# Designing a minibinder against 6-phosphogluconolactonase

The target is 6-phosphogluconolactonase from Pentapetalae.

Target sequence: MLLGMGPDGHVASLFPTRSHRYEKKRWVTFITDSPKPPPPRITFTFPVINSASEIAMVITGAELAGATKIVLGGGGNPGSVPLPAAEVSAEGELTWFLDKDAASKL

Starting binder sequence: LLSITFRFRRIDEDSDLLAVEQDGVVTIRTMDELVDLIKAQAVLIMNEEMEEEDEEDMKETFEEALESGAQVEVTLPAV

Predicted structure:
């Protein structure tokens, strides 16, 4: 499975500031107030995403460097909620593919 | 290529038909066709069949979204 990340560390439409990232039963959920336009969205949930055998995170551009550092570089604060991208796991292999700009703050 | 993005809405209030837009192209689908597309993608990712309760939950989610009256976006990861 190929997966991107937003500048805020969201994956799919599972945003840092929304409760939909905590869905544990439903395969899809409806978001009325997505911070990224358009606001109404349907997304796969973490139960679906994290059941994938292999996940490739494909991250390009300097705008993603800050979130990439937080997820991969240990930039998170103790006791704070991880970014959604930090909660991605694979049943098998999880690989991050970064360009030079996305990796620029590592 | 990283994801499949489309948007959908009812054609009108009395119709069970949906206008589905992807890459500037509009197609007409039933709710069952749209759910079958999302289900097929989920089954490929999870490598397991959807149970009847999970399919019912998915249909309820799509019906709730359509009640908003707005165009709804769906983004699926590429497999």
């Amino acid at each position: 499975m190929l997966l991107g990340m937003g500048p805020d560390g969201h994956v799919a439409s599972l945003f840092p500031t929304r409760s939909h990232r905590y869905e544990k039963k439903r395969w899809v959920t409806f978001i009325t107030d997505s911070p990224k336009p358009p606001p109404p969205r349907i997304t796969f949930t973490f139960p679906v995403i994290n059941s994938a055998s292999e996940i490739a995170m494909v991250i390009t551009g300097a705008e993603l460097a800050g979130a990439t550092k937080i997820v991969l570089g240990g930039g998170g604060n103790p006791g704070s909620v991880p970014l959604p991208a930090a909660e991605v796991s694979a049943e098998g292999e999880l690989t991050w593919f970064l360009d030079k700009d996305a990796a620029s703050k590592l | 290529l990283l994801s499949i993005t489309f948007r959908f809405r009812r054609i009108d209030e009395d119709s069970d038909l949906l206008a589905v837009e992807q890459d500037g192209v509009v197609t007409i689908r039933t709710m069952d066709e749209l759910v079958d597309l999302i289900k097929a993608q989920a089954v490929l990712i999870m490598n397991e069949e959807m149970e009847e309760e999970d399919e019912e939950d998915m249909k309820e989610t799509f019906e709730e979204a359509l009640e908003s009256g707005a165009q709804v976006e769906v983004t699926l990861p590429a497999v």

All structures and binding outcomes here are predictions from a modeled interface, not measurements.

## Step 1: A78L

A78L is predicted to render the binder more potent than the starting design. In the binder's C-terminal loop, Ala78 packs against target Leu2 and shares a backbone hydrogen bond with it. Leucine keeps both interactions, and binder Val72 gains contact with target Phe30. The larger side chain plausibly buries more nonpolar surface against Leu2. This variant becomes the template, the best design so far, on which the next change is made.

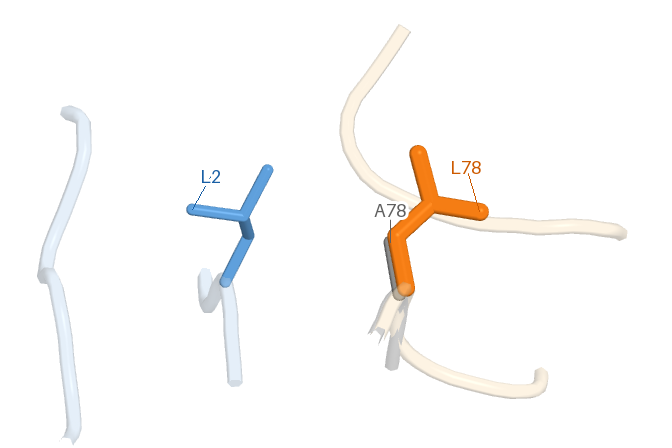
A78L beside target Leu2, with the old side chain in gray, the new one in orange and the target residue in blue. Only one of the repeated predictions is pictured each time, with dashes for its possible hydrogen bonds; the discussion ignores those that don't recur across predictions.

## Step 2: E64A

E64A is expected to impair binding severely. Glu64, in the binder's second helix, lies against target Phe30. Alanine still touches that ring, but binder Val72 no longer does, and binder Leu2 loses contact with target Leu2. Glutamate has methylene groups that can cover an aromatic surface, and a lone methyl may cover too little. The template keeps Glu64.

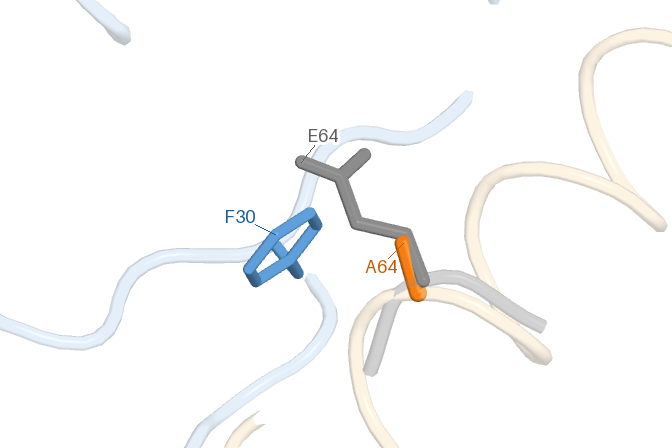
E64A beside target Phe30.

## Step 3: E60Y

The predicted affinity conferred by E60Y trails that of the template. Glu60, also in the second helix, forms a salt bridge with target Arg26, which tyrosine only grazes. Among other shifts, binder Thr61 loses its hydrogen bond to the same arginine. A neutral ring appears to be a poor substitute for a carboxylate beside this positive charge, and Glu60 stays.

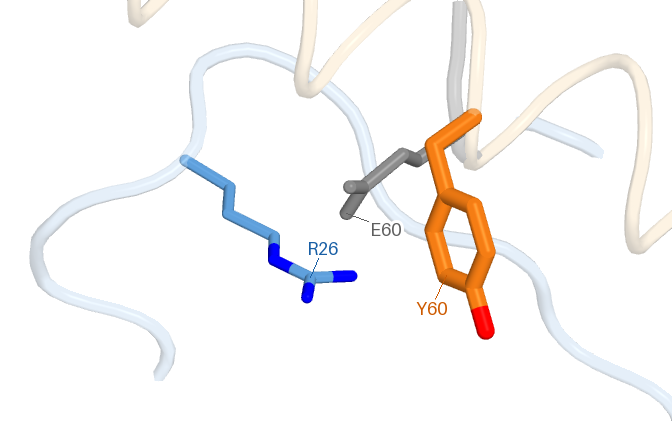
E60Y with target Arg26.

## Step 4: F8Y

F8Y renders the binder much less potent in the prediction. Phe8, on the binder's first strand, rests against target Ile42, as does tyrosine. Binder Val74 gains contact with Ile42, but Val72 and Glu73 lose their packing against target Phe30 and Arg41, respectively. The added hydroxyl may be hard to accommodate in nonpolar surroundings, where it would shed water without a hydrogen bond in return. The change is dropped.

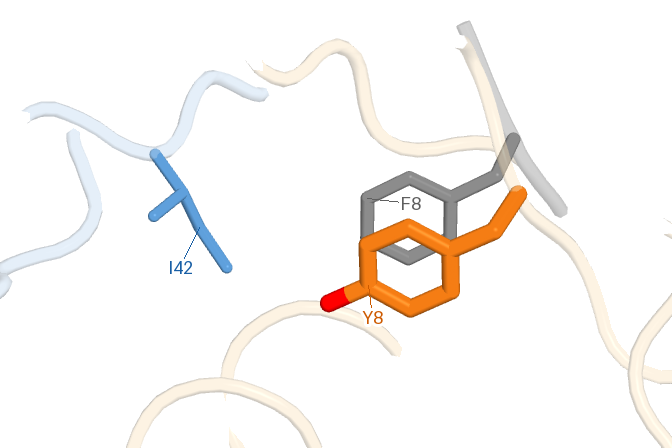
F8Y next to target Ile42.

## Step 5: L2E

L2E probably makes no appreciable difference to modeled binding. The binder's Leu2, in its N-terminal loop, touches target Leu2 and Val58, whereas glutamate lies along target Leu2, Leu3 and Gly4. A chain end can often adjust, and here one set of contacts seems to compensate for the other. The template retains leucine.

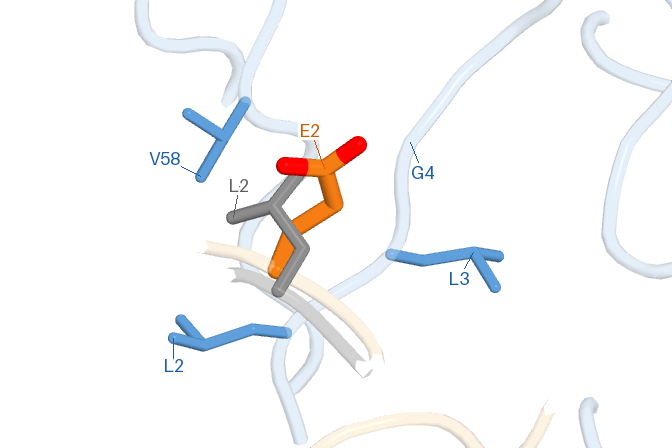
L2E among target Leu2, Leu3, Gly4 and Val58.

## Step 6: F62Y

The computed affinity with F62Y falls far below that of the template. Phe62 projects from the binder's second helix onto target Ile42, and tyrosine keeps that contact, so the contacts alone do not explain the loss. As at position 8, the cost may come from placing a hydroxyl in a hydrophobic cluster. Phe62 is retained.

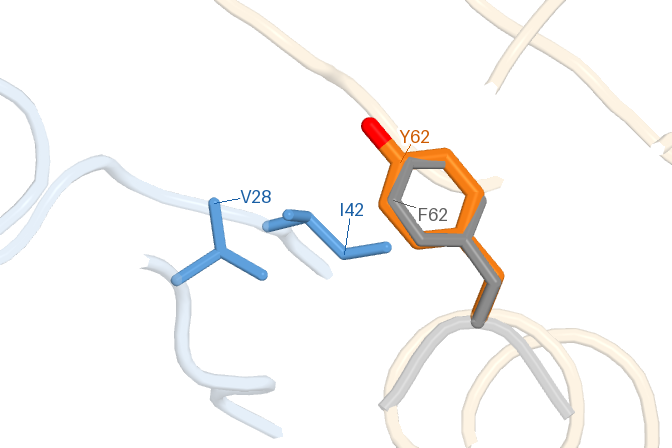
F62Y with target Val28 and Ile42.

## Step 7: D57E+A65V+V72H+L78F

D57E+A65V+V72H+L78F is predicted to render the binder far less potent. In the template, Asp57 brushes target Lys25 and Arg26, Ala65 fits against Phe30 and Ile42, Val72 touches Phe30 and Pro40 through Ile42, and Leu78 pairs with target Leu2. The variant cannot be placed reliably on the target, so its contacts are unknown.

A branched valine could crowd helical position 65, and a polar histidine could disturb the packing at 72, but no single change can be blamed. All four are discarded.

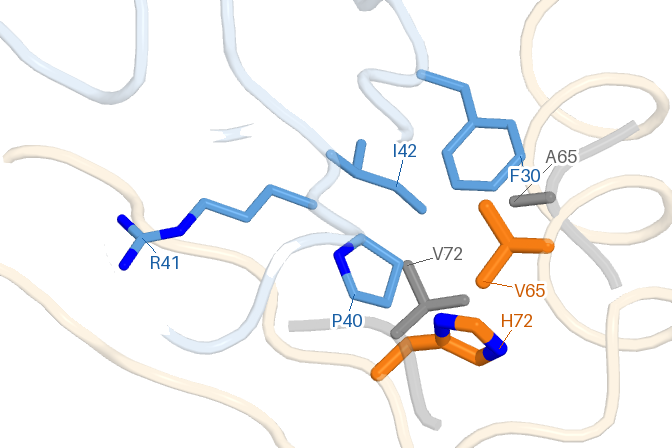
V72H and A65V with target Phe30, Pro40, Arg41 and Ile42.

## Step 8: A70G

A70G is expected to impair binding. Ala70 sits in the loop leading to the binder's fourth strand and lightly touches target Pro40. Glycine makes no persistent contact, and binder Val72 loses target Phe30. Because glycine allows more backbone conformations, it may loosen the loop that positions the strand. Alanine stays.

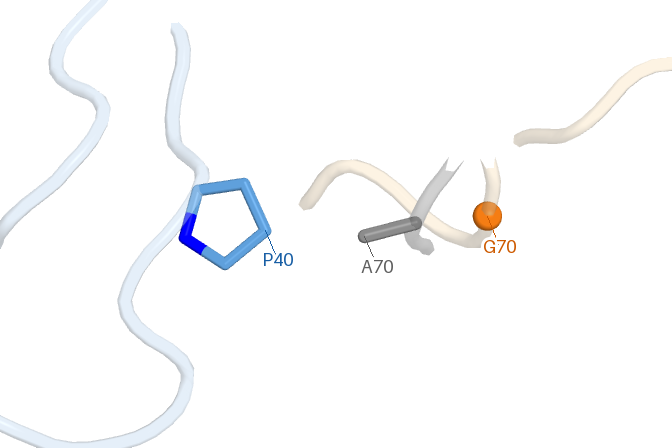
A70G near target Pro40.

## Step 9: A65K

The modeled affinity conferred by A65K trails that of the template. Ala65, in the second helix, contacts both target Phe30 and Ile42, while lysine keeps only Phe30. The first helix also changes partners: binder Ile38 trades target Phe44 for Val28 and Ile42, and binder Ile45 loses target Met1. This suggests that a long, charged side chain fits poorly here and shifts the binder's seating. Ala65 remains.

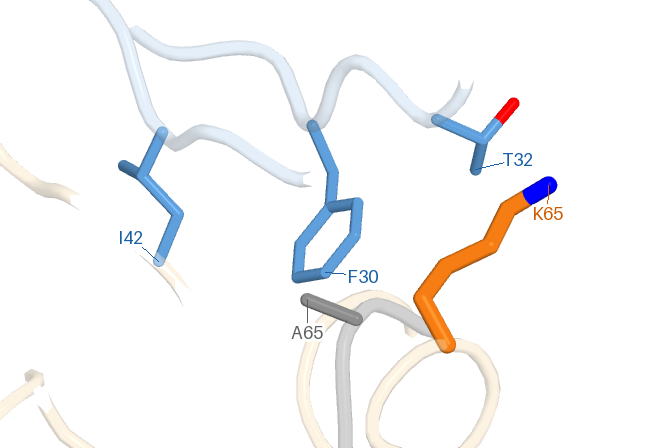
A65K with target Phe30, Thr32 and Ile42.

## Step 10: E64Q

E64Q leaves the binder's predicted potency about where it was. Glutamine lies against target Phe30 just as glutamate does. Given the large loss with alanine in step 2, the likely requirement at position 64 is side-chain length, with the negative charge contributing little. The template continues with Glu64.

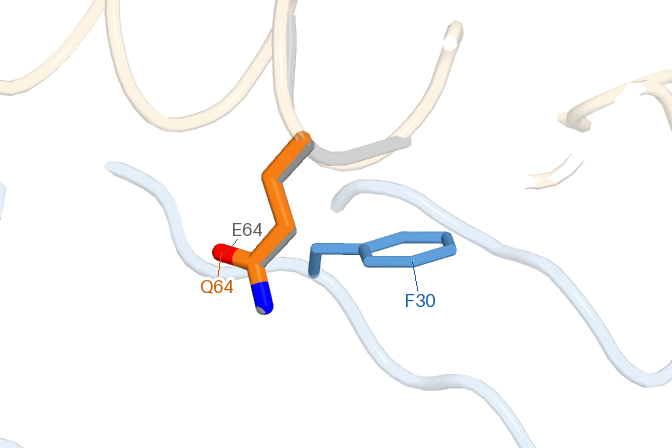
E64Q beside target Phe30.

## Step 11: L76G

L76G is predicted to weaken binding. Leu76, on the fourth strand, packs against target Phe44, whereas glycine only skims Phe44 and Ala12. Binder Ile45 also loses Phe44, and new contacts from binder Thr61, Val74 and Thr75 do not make up the difference. Removing the leucine probably uncovers part of the aromatic ring and may also destabilize the strand. Leu76 is kept.

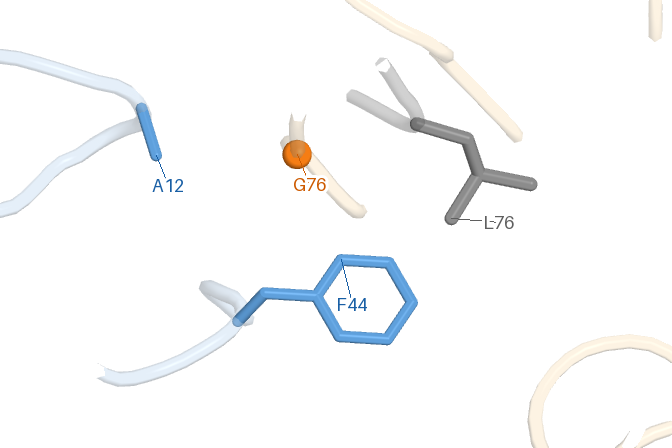
L76G with target Ala12 and Phe44.

## Step 12: I38V

The predicted affinity conferred by I38V exceeds that of the template. Ile38, in the first helix, contacts target Phe44. Valine preserves this contact with one carbon fewer, and binder Thr61 now reaches target Ile42. The smaller side chain may let the helices settle more snugly on the target's strands. Val38 joins Leu78 in the template.

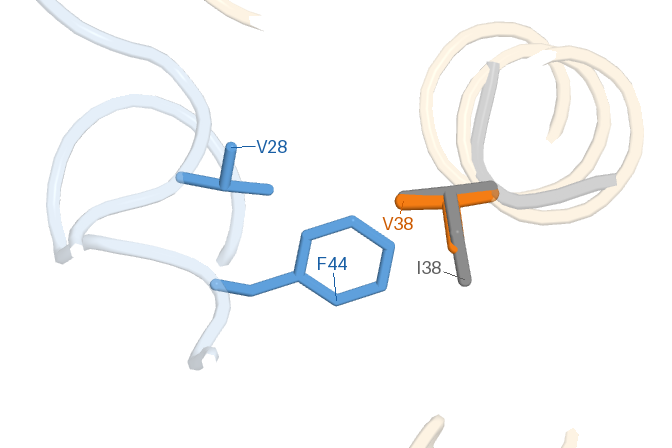
I38V with target Val28 and Phe44.

## Step 13: A42Y

A42Y renders the binder less potent in the model. Ala42, in the first helix, touches target Trp27 and Phe44, and tyrosine adds Val48. However, binder Met46 loses Trp27, and binder Glu53 and Asp57 lose their salt bridges to target Lys25. Asp57 turns to target Arg26, and binder Asp54 gains a hydrogen bond to Trp27. The bulky ring seems to win its extra contact at its neighbors' expense. The template keeps alanine.

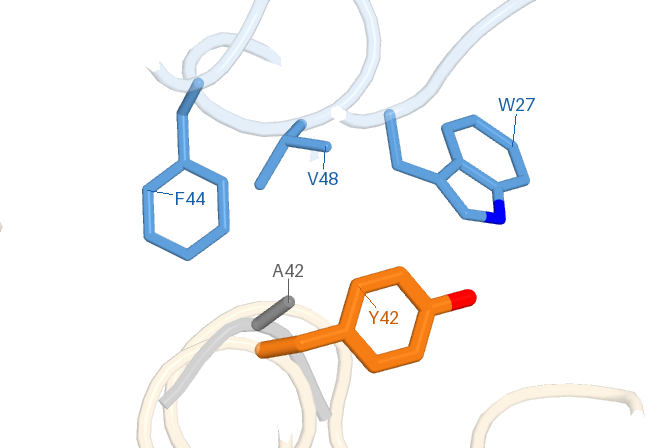
A42Y among target Trp27, Phe44 and Val48.

## Step 14: Q71E

Q71E is expected to impair binding greatly. Gln71, in the loop before the fourth strand, has only glancing contact with target Pro40, and the same is true of glutamate. Elsewhere, binder Thr61 loses target Ile42 and binder Val72 loses Phe30. The new charge might disturb the loop, but the local contacts do not account for so large an effect. Gln71 stays.

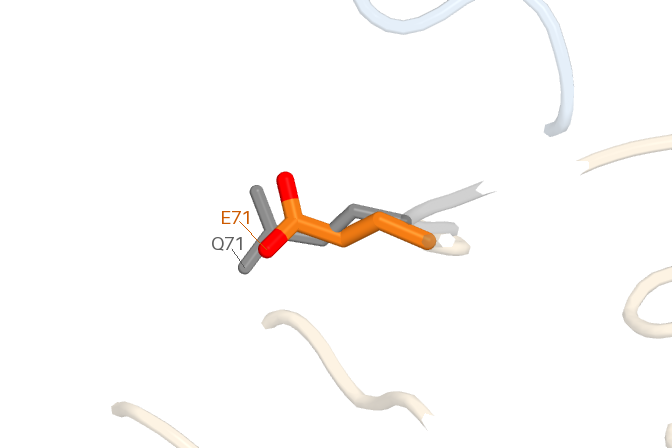
Q71E, with no target residue close enough to be drawn.

## Step 15: E73Q

The computed affinity with E73Q surpasses that of the template. Glu73, on the fourth strand, makes backbone hydrogen bonds with target Pro40 and Ile42, touches Pro38, and both packs against Arg41 and forms a salt bridge with it. Glutamine keeps the backbone bonds and Pro38 but gives up Arg41, while binder Ala70 closes onto target Pro40.

A salt bridge does not always repay the cost of stripping water from its charges, which may be the case here. Gln73 enters the template.

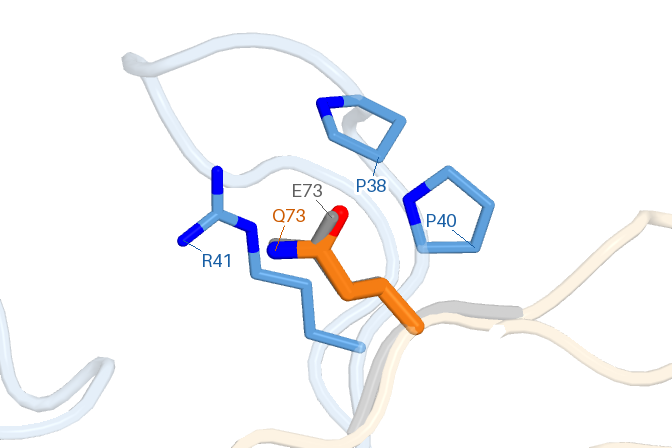
E73Q with target Pro38, Pro40 and Arg41.

## Step 16: T75I

T75I is predicted to render the binder neither appreciably more nor less potent. Thr75, on the fourth strand, scarcely reaches target Ile42. Isoleucine adds equally marginal contacts with target Ser13 and Arg41, so its extra nonpolar surface apparently finds little to pack against. The template keeps threonine.

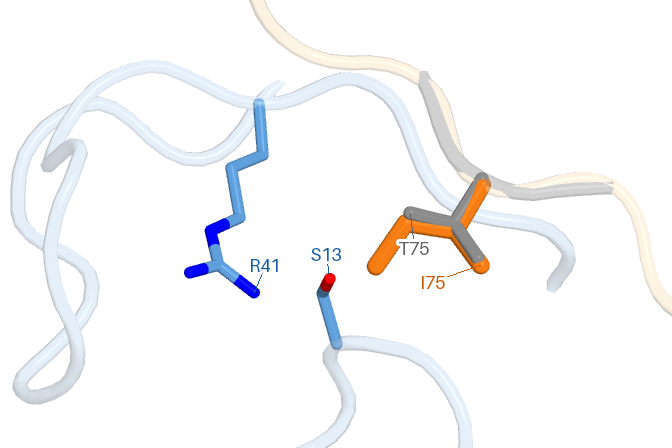
T75I near target Ser13 and Arg41.

## Step 17: Q41R+L44A+V74I+T75D

Q41R+L44A+V74I+T75D is expected to improve binding. In the first helix, binder Arg41 lies against target Phe44 as glutamine did, and binder position 44 has no lasting target contact as either leucine or alanine. On the fourth strand, Ile74 packs against target Ile42, which valine only brushed, and Asp75 forms a salt bridge with target Arg41 that threonine could not make. Binder Phe8, Ser68 and Ala70 lose their contacts with target Ile42, Phe30 and Pro40, respectively.

The fuller packing and new charge pair are plausible sources of the gain, but none of the four changes is tested alone. All are carried forward.

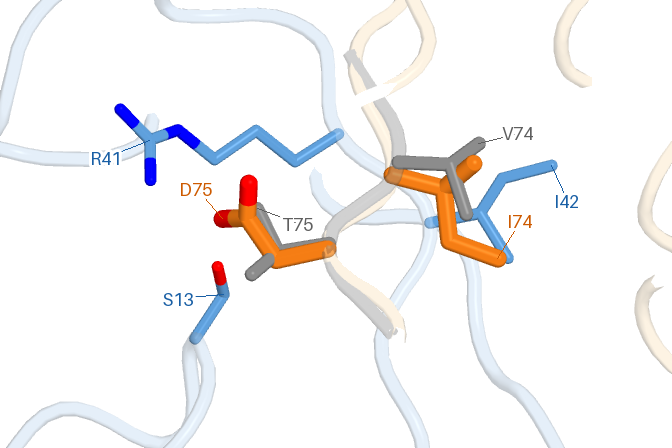
T75D and V74I with target Ser13, Arg41 and Ile42.

## The final design

The best design overall carries I38V+Q41R+L44A+E73Q+V74I+T75D+A78L. It is predicted to bind far better than the starting design, and its interface is modeled with confidence.

Final binder sequence: LLSITFRFRRIDEDSDLLAVEQDGVVTIRTMDELVDLVKARAVAIMNEEMEEEDEEDMKETFEEALESGAQVQIDLPLV

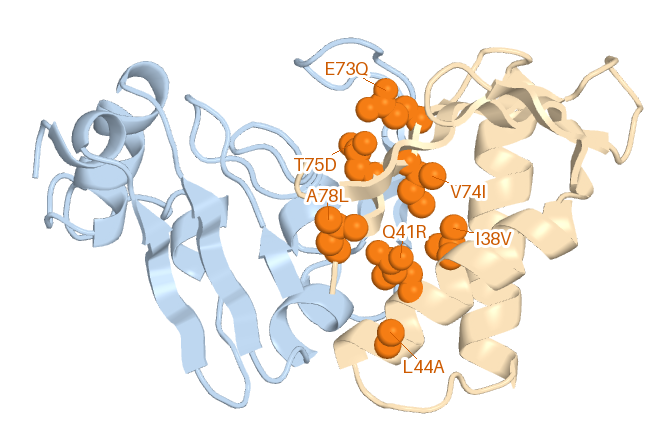
The final complex, with the target in pale blue, the binder in pale orange and the side chains that differ from the start as orange spheres.

## What this target wants from a binder

The predictions favor a binder that covers target Trp27, Phe30, Ile42 and Phe44 with closely fitted side chains, while the backbone at binder positions 73 and 78 forms hydrogen bonds with the target's backbone. Around target Trp27 and Phe44, the favored design has valine at 38, a small alanine at 42 and leucine at 76, alongside the unvaried Ile45 and Met46. Around target Phe30 and Ile42, it has phenylalanine at 62, alanine at 65 and aliphatic residues at 72 and 74, with either glutamate or glutamine serving at 64. Leucine is preferred to alanine at 78.

Charge is favored selectively. Binder Glu60 complements target Arg26, and Glu53 and Asp57 pair with target Lys25. Near target Arg41, the predictions prefer neutral glutamine at 73, while aspartate at 75 is supported only as part of a combined change.

The predictions disfavor tyrosine at 8, 60 or 62, bulky residues at 42 or 65, alanine at 64, glycine at 70 or 76, and glutamate at 71. Across this surface, they reward a side chain that fits among its neighbors more than one that simply reaches further.